# A nanobody against an IrrE N-terminal-like domain

The target, IrrE N-terminal-like domain-containing protein: MFKTPYITEVNILGTKVPVTVSEWKCNQEEADGLCIDTHIYLKEVYDDYEHFRRCLTHECFHALCEILGCQLDIHMEETLAHCVSLFFTQNQLVTSGET

The starting nanobody: QVQLVESGGGLVQAGGSLRLSCAASGFTGRVWRMEWYRQAPGKEREGVAWIDSDGHGTRYADSVKGRFTISRDNAKNTVYLQMNSLKPEDTAVYYCNVQLKTPSGRLREYWGQGTQVTVSA

Predicted starting complex, target first:
Amino acid sequence: MFKTPYITEVNILGTKVPVTVSEWKCNQEEADGLCIDTHIYLKEVYDDYEHFRRCLTHECFHALCEILGCQLDIHMEETLAHCVSLFFTQNQLVTSGET
Amino acid sequence: QVQLVESGGGLVQAGGSLRLSCAASGFTGRVWRMEWYRQAPGKEREGVAWIDSDGHGTRYADSVKGRFTISRDNAKNTVYLQMNSLKPEDTAVYYCNVQLKTPSGRLREYWGQGTQVTVSA
Repeated sequence: MFKTPYITEVNILGTKVPVTVSEWKCNQEEADGLCIDTHIYLKEVYDDYEHFRRCLTHECFHALCEILGCQLDIHMEETLAHCVSLFFTQNQLVTSGET
Repeated sequence: QVQLVESGGGLVQAGGSLRLSCAASGFTGRVWRMEWYRQAPGKEREGVAWIDSDGHGTRYADSVKGRFTISRDNAKNTVYLQMNSLKPEDTAVYYCNVQLKTPSGRLREYWGQGTQVTVSA
């Protein structure tokens, strides 16, 4: 069980995207997270840290698409958001400046 | 241009009733959800009630269950909040929130300017 940390915003392409922790908002769609316009909503509690990371990353992808003005089909956008969030969660990526 | 007009707030004694209204106009999409939120001084805005587009799905905050009722009139694009058995703890600015679903399936949300509800002992 992982309690969502204090978070009020993320930086996406230099844009400060607000983040609100709200079980109320997320429950309206029976969702683990939402992106409405460029505002990210997260649950208060997740199963574990990786679940939290996937959900945050997933919603960040939606916010990115909104900021860029992408006109993806919503089903494709949802699939890409899911796949990208899983990729970063399932893989250990190399950080810059090391070796 | 989306416009939300809230009304029905005011001063009422504990145990009394008020009915809030929020009329939505100027939208170019499907009204997905209508909600009421409230914010007391020094507190965060909290959800009070929501109703889905067809009126079958409703949800209430635990603190208002049994006392508040959300409803909608689709002909007028208006959402109502009937507030009964009011308590001083219900004192807050009440905000209407409307969510639209665009033809592409994206959600947009709009907030009203708020209406003050004051419940005196």

Numbering runs sequentially along each chain, not by an antibody scheme. The target site includes a helix bearing W24, K25 and Q28, strand and loop residues from C35 to Y41, and a patch around E66, I74 and E77. All structures and outcomes here are computed predictions, with nothing measured experimentally. Every swap is in the binder, and each trial builds on and is compared with the best design so far, the current lead.

## CDR3 and the framework facing target W24

Trial 1 swaps R to N at position 106, in CDR3, and scores far below the starting design. R106 forms salt bridges with target E66 and E77, whereas the variant has no reliable predicted pose. Short, neutral asparagine probably lacks the reach and charge this acidic pair calls for.

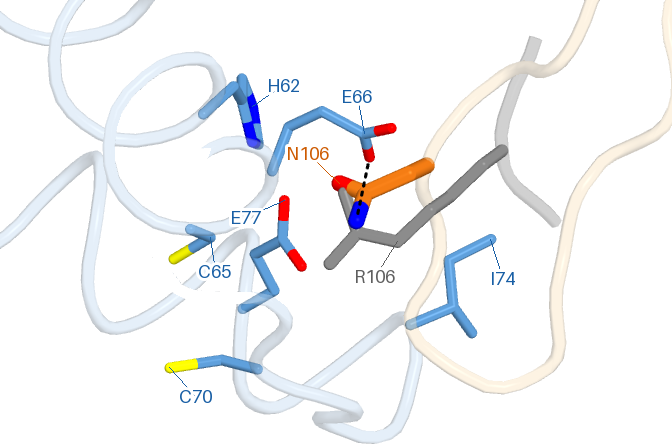
R to N at position 106 near target H62, E66 and E77, with the old side chain gray, the new one orange and target residues blue. In every panel, a dashed line is a polar contact in that particular model; a bond that most other predictions lack is treated as absent in the text.

Trial 2, G to Y at framework position 47, also lands far below the start. The glycine only grazes target W24, and with tyrosine the binder cannot be placed confidently. There may be no room for a ring here.

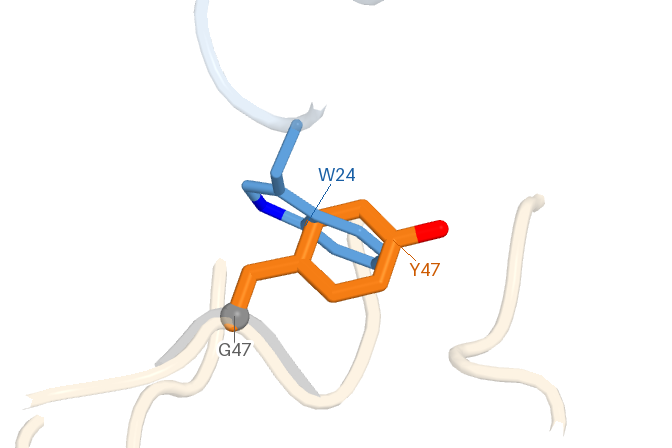
G to Y at position 47 beside target W24, overlaid on the earlier pose.

Trial 3 combines G to V at position 47 with R to S at position 106 and scores far lower than the start. No dependable pose emerges. Serine removes the charge facing target E66 and E77 while valine adds bulk near W24, so either could be responsible.

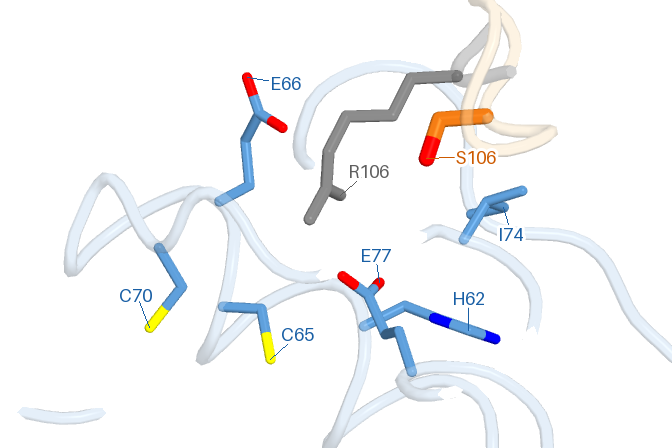
R to S at position 106 near target H62, E66 and E77, overlaid on the earlier pose.

In trial 4, G to R at position 47 and G to I at position 105, in CDR3, together fall far below the start. The glycines lightly brush target W24 and I74, respectively. The variant's pose is uncertain, and the effects of the swaps cannot be separated.

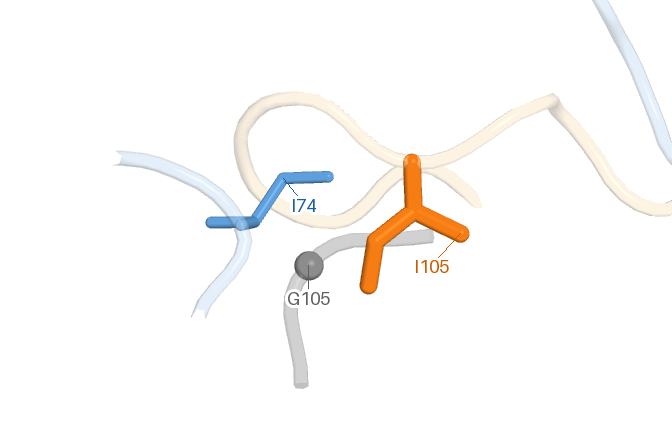
G to I at position 105 beside target I74, overlaid on the earlier pose.

## CDR3 near the target's acidic patch

Trial 5 changes S to R at position 104 and scores above the start, becoming the current lead. Serine hardly reaches target I74, while arginine packs against Q71. Its length probably helps, and its positive charge may suit the nearby glutamates.

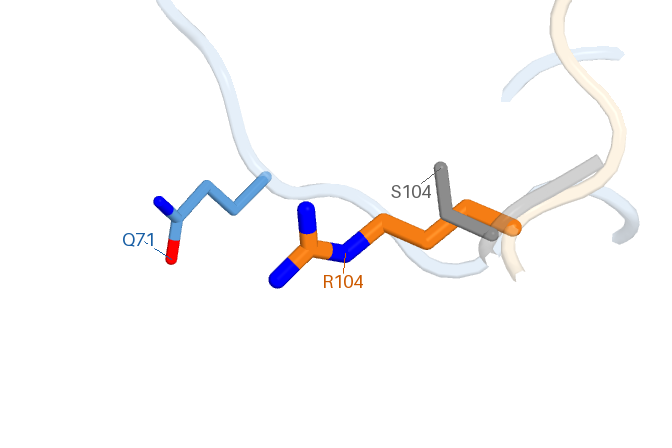
S to R at position 104 with target Q71.

Trial 6 pairs G to D at position 29, in CDR1, with R to K at position 108, in CDR3. It scores above the current lead, and both swaps carry forward. Position 29 has no stable target contact before or after. K108 still packs against target D37 but loses arginine's salt bridges to D37 and E66. Meanwhile, binder R106 gains packing on target H62 and a hydrogen bond to the C35 backbone. A better-seated R106 may explain the gain, though neither swap can be credited alone.

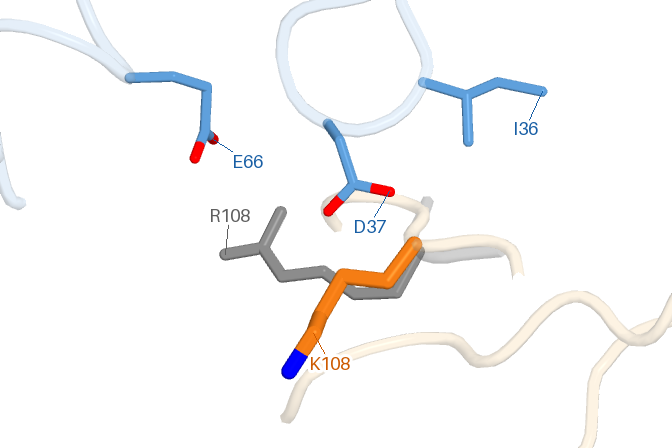
R to K at position 108 with target I36, D37 and E66.

With G to D at position 105, trial 7 scores far below the current lead. Aspartate packs on target I74, which glycine only skims. However, binder R104 loses a salt bridge it has by now formed with target E77, and R106 loses hydrogen bonds to the target backbone at C35 and D37. The swap may reshape the loop or bring unwelcome negative charge to an acidic surface.

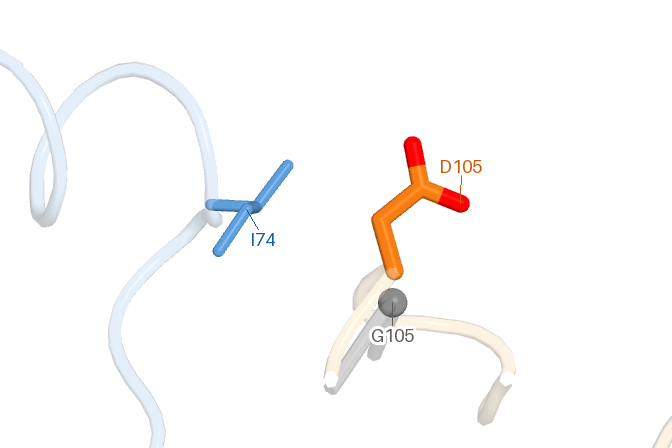
G to D at position 105 beside target I74.

## The target helix bearing W24, K25 and Q28

Trial 8, Q to E at position 99 in CDR3, comes in below the current lead. A hydrogen bond to target Q28 gives way to a salt bridge with K25. Binder R59 and N97 gain hydrogen bonds, and R106 trades its bond to the target's C35 backbone for one to the H62 backbone. Binder E35 and E109 already pair with K25, so another acid may add too little to replace the Q28 contact.

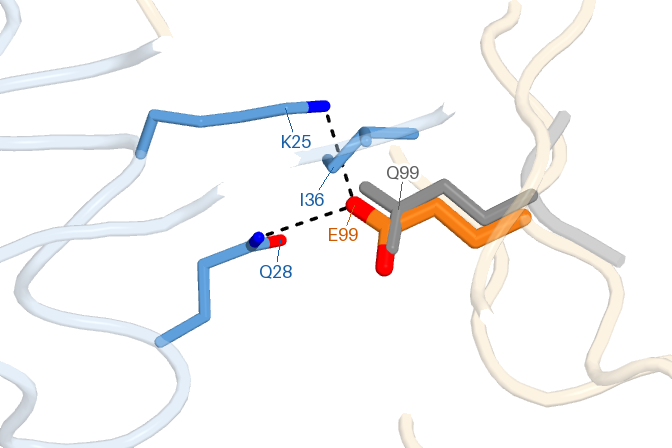
Q to E at position 99 with target K25, Q28 and I36.

G to N at position 47 puts trial 9 far below the current lead. Glycine's glancing contact with target W24 gives way to an unresolved pose. Since polar asparagine and aromatic tyrosine each do this alone, the position probably needs glycine's small size or backbone freedom.

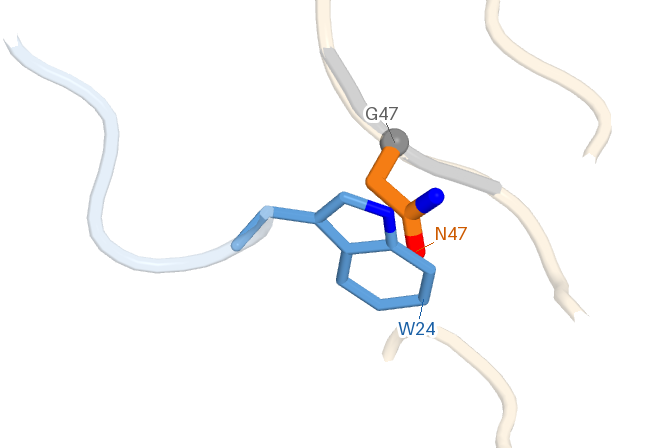
G to N at position 47 beside target W24, overlaid on the earlier pose.

Trial 10 swaps W to D at position 50, in CDR2, and scores above the current lead, which it replaces. Both side chains pack against target W24. With aspartate present, binder R59 gains a hydrogen bond to the W24 backbone and packs on target Q28. Removing the large ring may let R59 settle against the helix, perhaps steadied by the new negative charge.

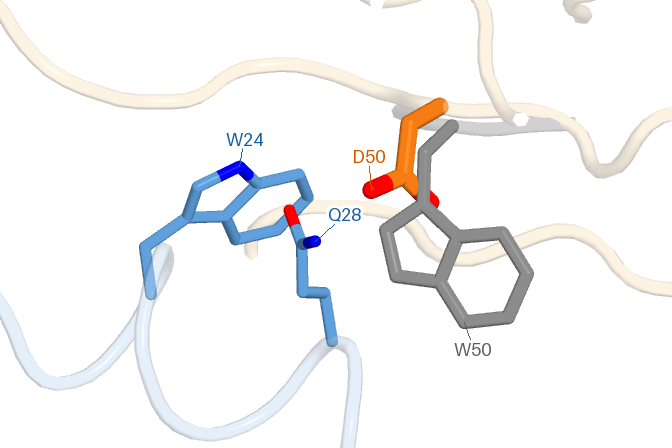
W to D at position 50 with target W24 and Q28.

## Along CDR3 and the adjoining framework

Trial 11 tries G to D at position 105 again, now with D50 in place, and scores below the current lead. Aspartate again turns a faint touch on target I74 into packing. Binder R104 loses its salt bridge to target E77 and its hydrogen bond to the L72 backbone, while R106 loses its bond to the C35 backbone. The same pattern in both backgrounds suggests that the swap unsettles the flanking arginines.

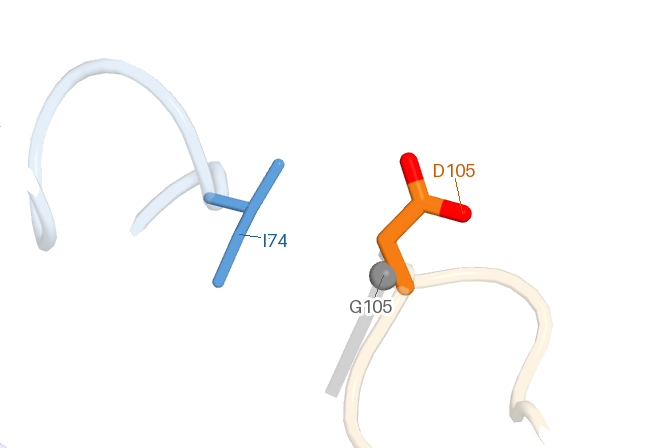
G to D at position 105 next to target I74.

Trial 12 makes the CDR3 swaps N to G at position 97 and L to H at position 107, and ends far below the current lead. N97 has only marginal contact with target K25, whereas L107 packs on I36 and hydrogen-bonds with D37, backbone to backbone. The variant has no trustworthy pose. Polar histidine may suit I36 poorly, or glycine may loosen the loop's base.

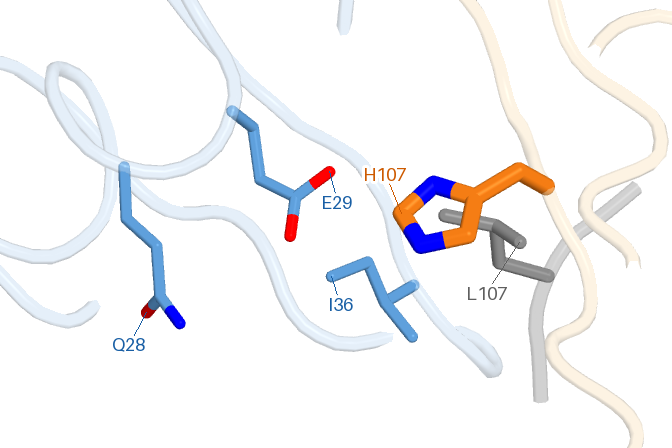
L to H at position 107 with target Q28, E29 and I36.

In trial 13, E to M at position 109 scores far below the current lead. The glutamate forms a salt bridge with target K25, packs on I36 and Y41, and hydrogen-bonds to Y41 and, through backbone, to D37. With methionine, the complex is no longer confidently modelled. Methionine could still pack, so the missing carboxylate is the likely cause.

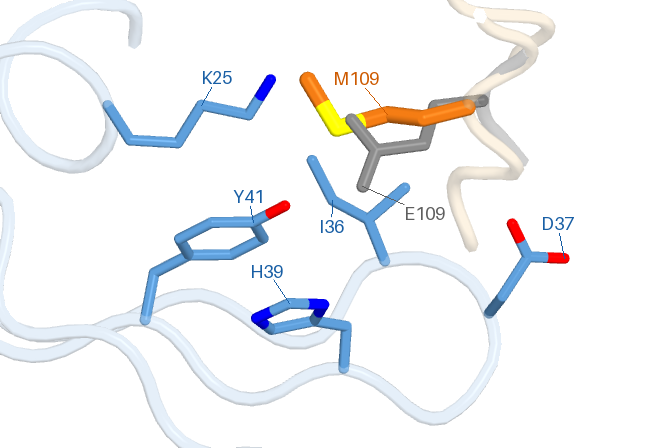
E to M at position 109 with target K25, I36, D37 and Y41, overlaid on the earlier pose.

Trial 14 joins V to F at framework position 48 with G to V at position 105, scoring far below the current lead. Position 48 stays at the fringe of target W24, while V105 now packs on I74. Binder R104 gains a hydrogen bond to the target's C70 backbone, and K108 a salt bridge to D37. However, binder E35 loses a hydrogen bond to W24, and R106 its bonds to the target's C35 and D37 backbone. The R106 losses echo those with aspartate at 105, hinting that more than charge matters there, though F48 may contribute.

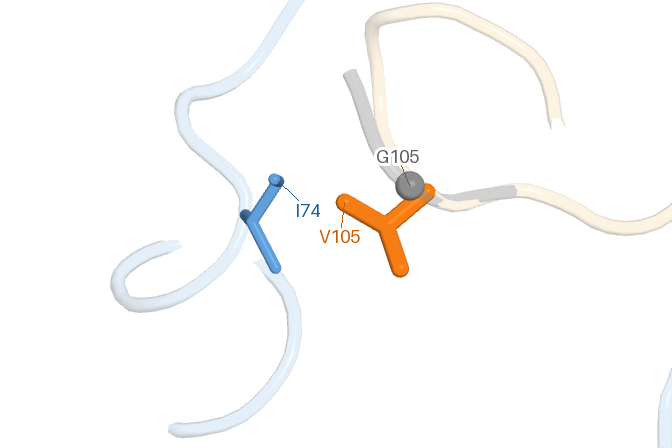
G to V at position 105 beside target I74.

Q to H at position 99 leaves trial 15 far below the current lead. In place of glutamine's hydrogen bond to target Q28, histidine bonds to K25 and packs on K25 and I36. Binder W32, R33 and E35 lose hydrogen bonds to target E29, the Q28 backbone and W24, respectively. Like glutamate, histidine leaves Q28 for K25, and its ring may also displace CDR1.

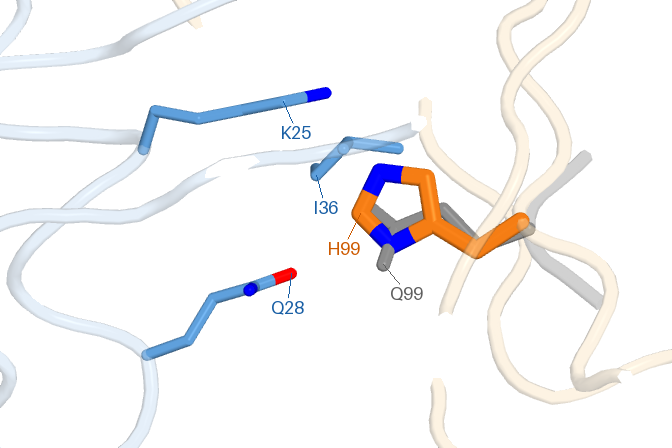
Q to H at position 99 with target K25, Q28 and I36.

Trial 16 combines A to I at framework position 49 with K to N at position 108. It scores about level with the current lead, and neither swap is kept. Position 49 still scarcely meets target W24. N108 hydrogen-bonds to target D37 where lysine packs against it, and binder E109 now sits near D37's like charge. These effects may offset one another, or each may be small.

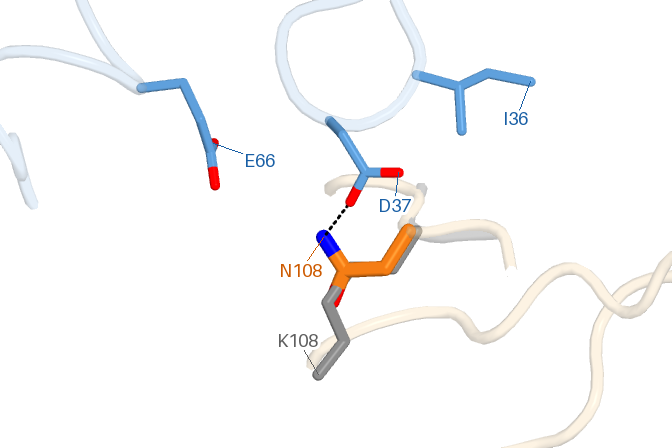
K to N at position 108 with target I36, D37 and E66.

## The whole interface

The best design overall comes from trial 10 and carries D29, D50, R104 and K108. It scores far above the start, and its predicted interface is moderately confident.

Its sequence: QVQLVESGGGLVQAGGSLRLSCAASGFTDRVWRMEWYRQAPGKEREGVADIDSDGHGTRYADSVKGRFTISRDNAKNTVYLQMNSLKPEDTAVYYCNVQLKTPRGRLKEYWGQGTQVTVSA

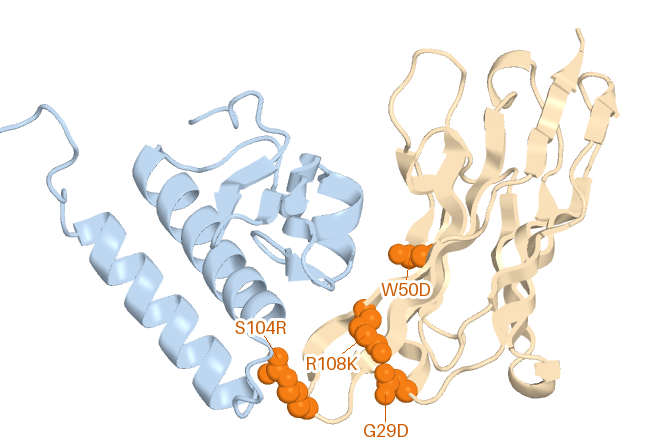
The final complex, with the target pale blue, the binder pale orange and side chains that differ from the start as orange spheres.

At the target's E66 and E77, the predictions favor long, positive side chains: arginines at binder positions 104 and 106, with a glycine between them. Along target I36 and D37, they favor keeping binder L107 for packing and backbone pairing, and E109, whose carboxylate meets target K25 and Y41. Position 108 appears more tolerant.

At the target's W24 helix, they favor glycine at binder position 47, aspartate over tryptophan at 50 with R59 nearby, and neutral glutamine at 99 facing target Q28. Binder W32, R33, E35 and Y37 complete this face, although no trial changes them.

The predictions argue against adding a side chain at 47 or 105, removing the charge at 106 or 109, and gaining a local contact at the expense of the hydrogen bonds that R106 makes to the target backbone.